Refining a minibinder against a bacterial antitoxin

The target is a bacterial antitoxin, or possibly one domain of it, and the binder is a helical minibinder of 83 residues.

Target sequence: MDTITYTAARASLADTMDRVVNDHEPVIITRSREQSVVMVSLDDYKAMEETAYLLRSPKSAQRLLRSIAQLESGGGQVRDLTE

Starting binder: SEKEIIARLKYLISQVIRELEEVLKELKKYGAPKAILNLLEYIINKGKEQIKSDSPGTLSSVLNALRELREIFREYLEELKSR

Predicted starting complex, target first:
């Protein structure tokens, strides 16, 4: 995550925004008074909120993650050969 | 025969994948964040990879996982539509 000064961000705001959006990399912008903000793309901000929705409870999170793991493994877990 | 079971499982998996592709299209229409769209695209692509298996056990597990994931993303889509 890059940190740039307010002056640098002001001088090249469009390029900074393009980089944040295209690279999906937040940028920290600092001012001379040590105030800092984070510039994030709107899509990444919405993704953070919607990821919280999908993971809104331990049961919902487990359901999603278990299903993805099962898809990735294809059921290839070690099985007892006597079964 | 085992070939017939494999063929039927692959048909059912193909059906669920097409349904997931329609959910993906709807999520794009309703403004779902890019990270969520990328997750669903990953799921679809993994399913297309796993469908190539010749193991009925693997195919059955993949089908079950994809059906559960379809329900999870359909629930999310309905939530988006209700906003």
């Amino acid at each position: 995550m890059d940190t740039i000064t307010y002056t640098a961000a002001r001088a090249s705001l469009a390029d900074t925004m393009d980089r944040v959006v295209n690279d999906h990399e937040p940028v920290i912008i600092t001012r001379s008074r040590e105030q800092s903000v984070v510039m994030v793309s709107l899509d990444d901000y919405k993704a953070m909120e919607e990821t919280a929705y999908l993971l809104r409870s331990p049961k919902s999170a487990q359901r999603l993650l278990r299903s993805i793991a099962q898809l990735e493994s294809g059921g290839g877990q070690v099985r007892d050969l006597t079964e | 025969s085992e070939k017939e079971i494999i063929a039927r499982l692959k048909y059912l998996i193909s059906q669920v994948i097409r349904e997931l592709e329609e959910v993906l299209k709807e999520l794009k229409k309703y403004g779902a964040p890019k990270a969520i769209l990328n997750l669903l695209e990953y799921i679809i692509n993994k399913g297309k990879e796993q469908i190539k298996s010749d193991s009925p056990g693997t195919l059955s597990s993949v089908l079950n996982a994809l059906r559960e994931l379809r329900e999870i993303f359909r629930e999310y889509l309905e939530e988006l539509k209700s906003r």

The site is a largely helical stretch of the target, mixing charged residues (E50, R63, E72) with hydrophobic ones (Y53, L54, L64, L71) and ending in a loop at G74 and G75. The starting binder lays its third helix along this stretch, with further contacts from its second helix and loops.

Every structure and outcome here is computed, and nothing has been measured. Each round makes one or two substitutions in the best design so far, called the template.

Round 1. Does E71S improve the binder's affinity for the target? Prediction: no, modelled affinity holds steady. On the binder's third helix, E71 only grazes target R63, whereas serine forms a hydrogen bond with it. Binder E68 meanwhile stops packing against that arginine, so the gain and loss may cancel. The template is unchanged.

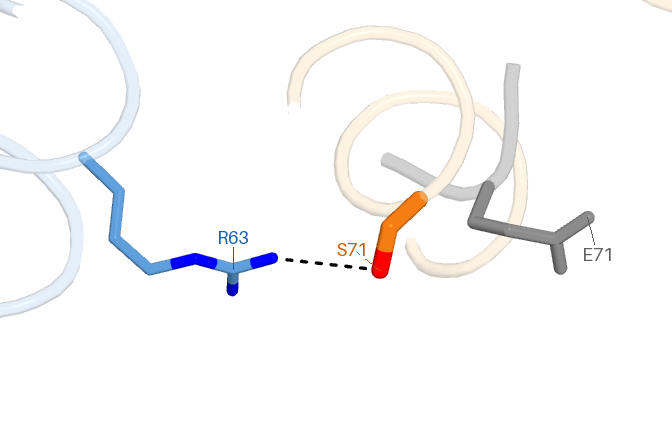
E71S beside target R63, with the old side chain in gray, the new one in orange and target residues in blue. Throughout, dashed lines are the polar contacts of just the one model drawn; the text follows the consensus of the predictions, so the two can differ.

Round 2. Are I36Y and A65M together expected to increase affinity? Prediction: no, a decrease is expected. In the template, I36 on the second helix rests against target E50, and A65 on the third sits against target Q70 and L71. The variant cannot be placed reliably on the target. Both replacements are larger, making crowding plausible, but neither can be blamed individually and neither is kept.

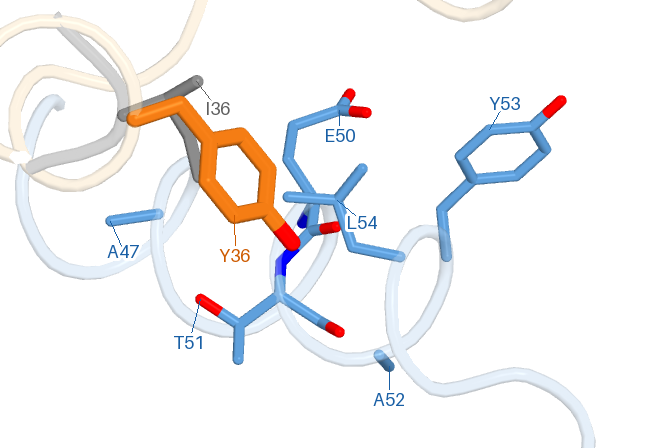
I36Y, with the variant laid onto the earlier design's pose, near target A47, E50, Y53 and L54.

Round 3. How does the I43H variant compare with the template? Prediction: it falls short in computed affinity. Binder I43, on the second helix, makes a hydrophobic contact with target L71. With histidine there, no dependable binding arrangement emerges. A polar ring is probably a poorer partner for leucine than a branched hydrocarbon is, and I43 stays.

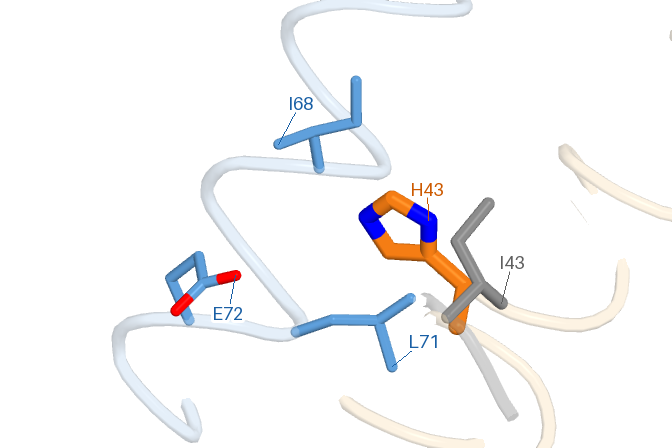
I43H with target I68, L71 and E72.

Round 4. What does L69Y do to complex formation? Prediction: complex formation is expected to be disfavoured. Binder L69 lies midway along the third helix, against target S67. The variant's position on the target is uncertain, so its contacts offer no explanation, though tyrosine may be too bulky for the space between the helices. The template keeps its leucine.

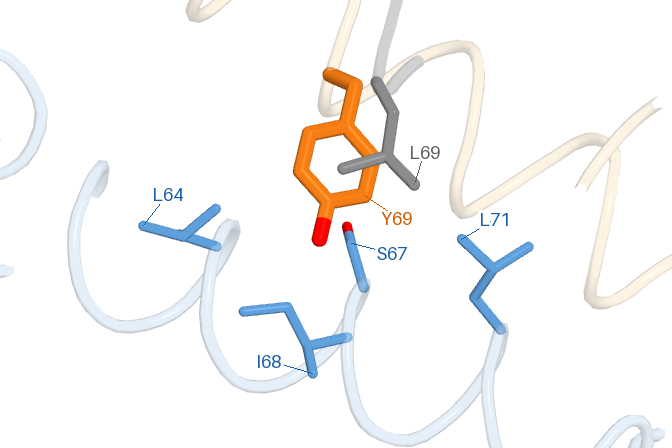
L69Y with target L64, S67, I68 and L71.

Round 5. Does affinity improve with E79Y? Prediction: yes, modelled affinity improves. Near the end of the third helix, binder E79 touches target Y53, while tyrosine reaches both Y53 and E50. Binder F73 also gains contact with target L54, and binder L80 with target E50. That glutamate loses its contact with binder I36, and its hydrogen bond from binder Y76 shifts to its backbone. The ring probably helps by covering more surface while removing a negative charge near an acidic patch. E79Y enters the template.

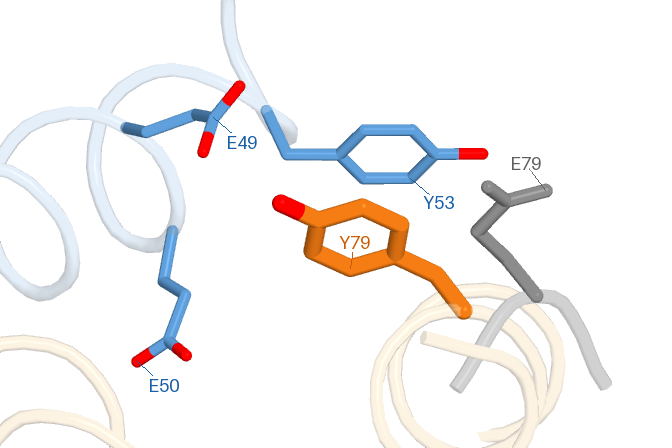
E79Y with target E49, E50 and Y53.

Round 6. Should we expect P33S with Y76F to increase affinity? Prediction: yes, a large increase is expected. In the loop before the second helix, binder P33 simply leans on target E50. Serine hydrogen-bonds to it through both backbone and side chain, and nestles against target K46 and A47. The backbones of binder G31 and K34 gain hydrogen bonds to target K46 and D43, respectively. On the third helix, F76 gives up the tyrosine's hydrogen bond but still covers target E50, Y53 and L54, although some neighbouring packing is lost. The new polar network is a plausible cause, but the substitutions are not tested separately. Both are carried forward.

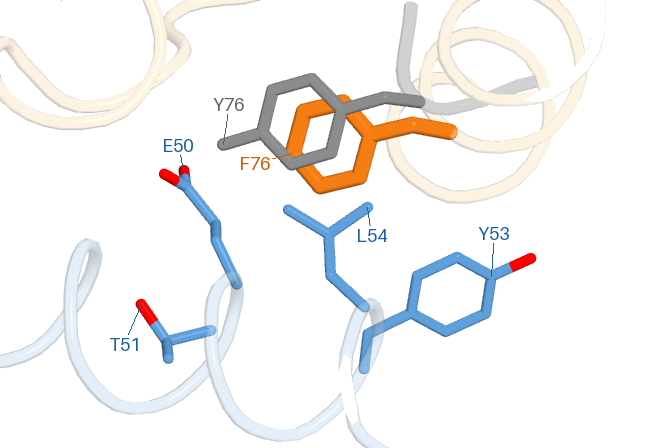
Y76F with target E50, T51, Y53 and L54.

Round 7. How does a variant with A65V and R83E measure up to the template? Prediction: its computed affinity is lower. Valine adds target S67 to the alanine's contacts, but binder Q50, T58 and S61 lose hydrogen bonds around target Q70 to G74. At the binder's C-terminus, R83 forms salt bridges with target E49 and E50, while glutamate finds no lasting partner. Extra bulk at 65, charge repulsion at 83 or both could be responsible. The pair is set aside.

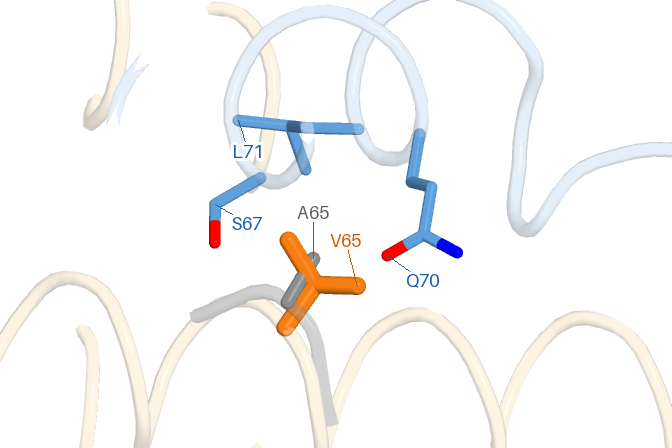
A65V with target S67, Q70 and L71.

Round 8. What is the effect of I36S on complex formation? Prediction: the complex is expected to be favoured. Early in the second helix, binder I36 presses a nonpolar side chain against target E50. Serine offers a hydrogen bond instead, and binder L80 comes against E50 too, while binder K34 loses its packing with target D43. A small hydroxyl group likely suits the charged glutamate better than a hydrocarbon does. I36S joins the template.

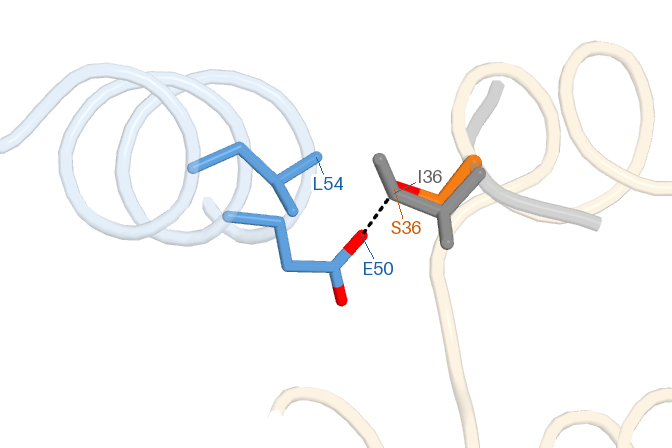
I36S with target E50 and L54.

Round 9. Do K34S and A35V improve affinity? Prediction: no, modelled affinity stays about level. At the start of the binder's second helix, S34 keeps the backbone hydrogen bond to target D43 and adds one from its side chain. V35 settles against target A47, which alanine only brushes. The added contacts bring no clear benefit, perhaps because they lie at the edge of the site, and the template stands.

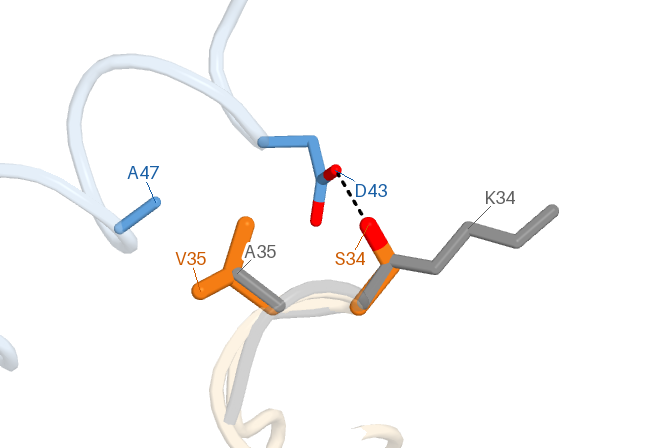
K34S and A35V with target D43 and A47.

Round 10. Is an increase in affinity expected from L39A with F73L? Prediction: no, affinity is expected to fall. Binder L39, on the second helix, lightly touches target I68, and F73, on the third, does the same with target L64. Neither smaller replacement holds a target contact. Despite some new packing elsewhere, hydrogen bonds from binder Q50 to target E72 and from binder S61 to target Q70 disappear. One or both original residues may help position the helices, and both are retained.

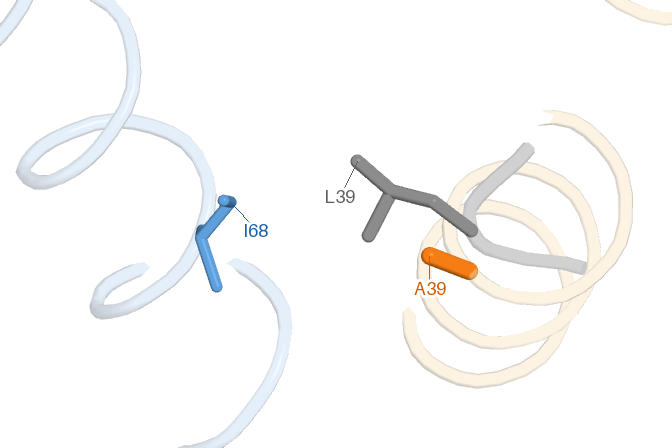
L39A with target I68.

Round 11. How does E68A combined with L69S compare with the template? Prediction: it trails in computed affinity. On the third helix, binder E68 forms a salt bridge with target R63 and touches S67, while binder L69 fits against target S67 and L71. The replacements merely skim S67, and binder Q50 and S61 again lose hydrogen bonds. Losing the charge pair, the hydrophobic packing or both probably explains the drop. Neither substitution is adopted.

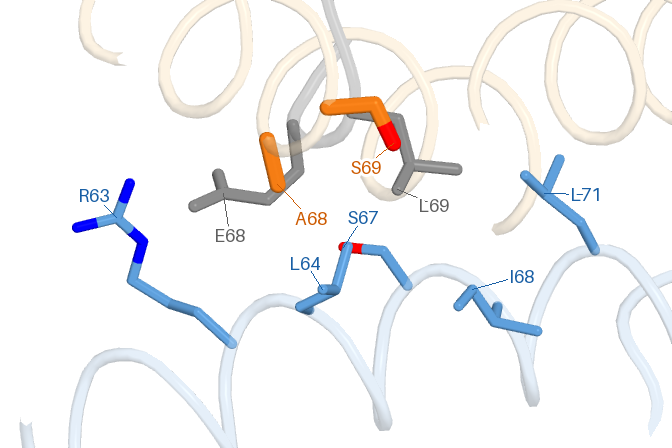
L69S and E68A with target R63, L64, S67, I68 and L71.

Round 12. How does A35V alone affect complex formation? Prediction: it is expected to leave it essentially unaffected. As in round 9, valine turns a glancing touch on target A47 into a proper contact. The similar outcomes with and without K34S suggest that neither substitution conceals a benefit from the other. The template keeps A35.

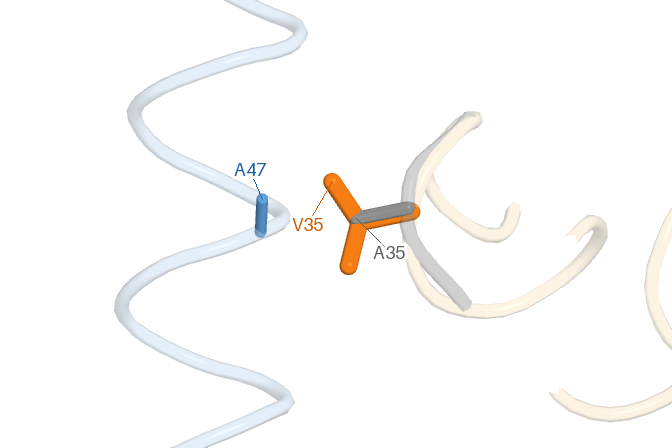
A35V with target A47.

Round 13. Does G57A raise affinity? Prediction: no, modelled affinity is steady. Near the start of the binder's third helix, glycine and alanine alike scarcely reach target G74. Alanine generally favours a helix more than glycine does, but its methyl group finds nothing new to touch on the target. G57 remains.

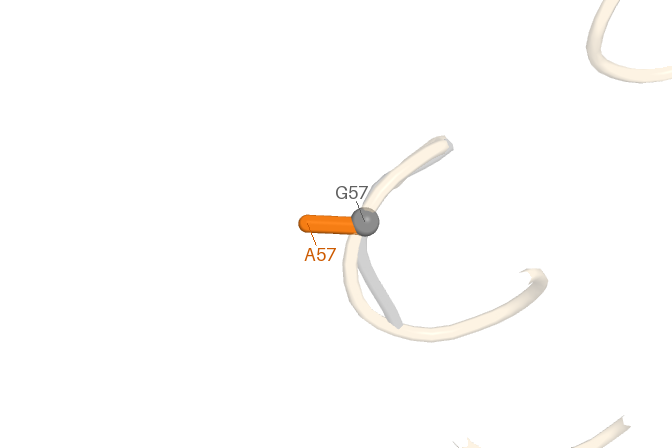
G57A, with no target residue close enough to be drawn.

Round 14. Is R83L expected to increase affinity? Prediction: no, little change is expected. Binder R83 pairs with target E49 and E50 but also lies near the positive charge of target K46. Leucine makes no persistent contact, so attraction and repulsion vanish together. These terminal salt bridges seem dispensable, which suggests that their loss alone does not explain round 7. The template keeps R83.

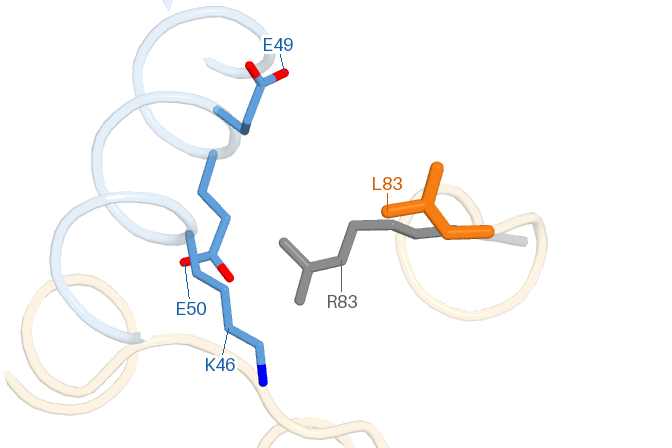
R83L with target K46, E49 and E50.

Round 15. Where does a variant with K46V and Q50K stand against the template? Prediction: it matches it closely in computed affinity. On the second helix, binder K46 lies against target L71 and E72, while valine reaches only L71. Binder Q50 hydrogen-bonds to the backbone of both target residues, while lysine keeps the bond to E72 and packs against it. That packing may partly replace what position 46 gives up. The template is unchanged.

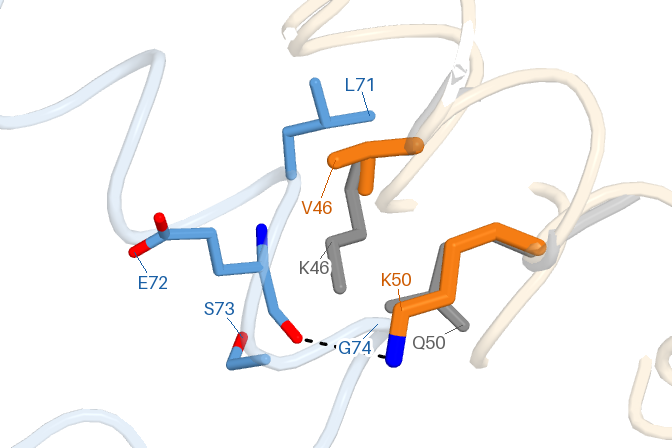
Q50K and K46V with target L71, E72, S73 and G74.

Round 16. What do R18S and Q50K do to complex formation? Prediction: they are expected to leave it much the same. Position 18, on the binder's first helix, has no stable contact with the target as either residue. K50 again trades the hydrogen bond to target L71 for packing against E72, an exchange that appears tolerated. Binder K46 loses touch with target E72, and binder S61 gains contact with target G74. Neither substitution is kept.

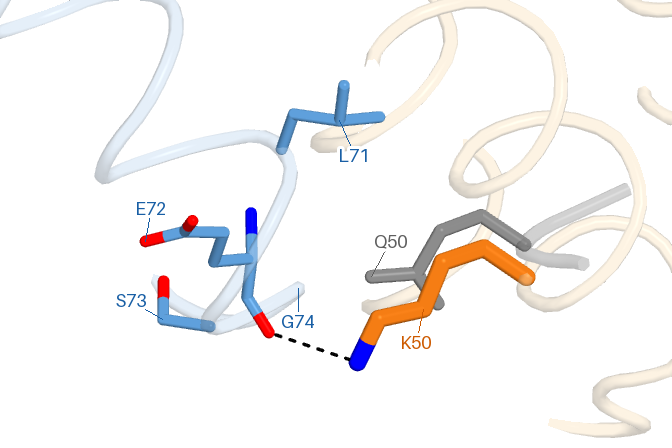
Q50K with target L71, E72, S73 and G74.

The best design is the template from round 8, carrying P33S, I36S, Y76F and E79Y. It is predicted to bind far better than the starting design, and its interface is modelled with confidence.

Final binder: SEKEIIARLKYLISQVIRELEEVLKELKKYGASKASLNLLEYIINKGKEQIKSDSPGTLSSVLNALRELREIFREFLEYLKSR

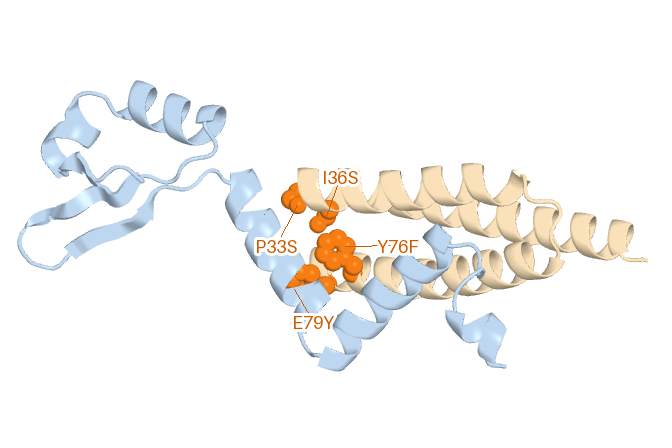
The whole final complex, with the target in pale blue, the binder in pale orange and the side chains that differ from the start as orange spheres.

What does this target want from a binder? Around target E50, the predictions favour small hydrogen-bond donors, with serine at binder positions 33 and 36 and the nearby backbone bonding to target D43 and K46. Over target Y53, they favour aromatic rings at binder positions 76 and 79. S36 and Y79 each help as single substitutions, whereas S33 and F76 are supported only as a pair.

Further along, the favoured design surrounds target L71 with nonpolar binder residues I43, A65, L66 and L69, and meets target R63 with acidic E68 and E75. Binder Q50 and S61 supply hydrogen bonds where the target helix ends, and several variants with weaker predicted binding lose some of these bonds.

The predictions argue against histidine at binder position 43 and tyrosine at 69. Paired substitutions also suggest caution about enlarging 36 or 65, placing an acid at 83, or trimming 39 with 73 or 68 with 69. The changes tried at 18, 34, 35, 46, 50, 57 and 71 make little difference, even where they add a contact.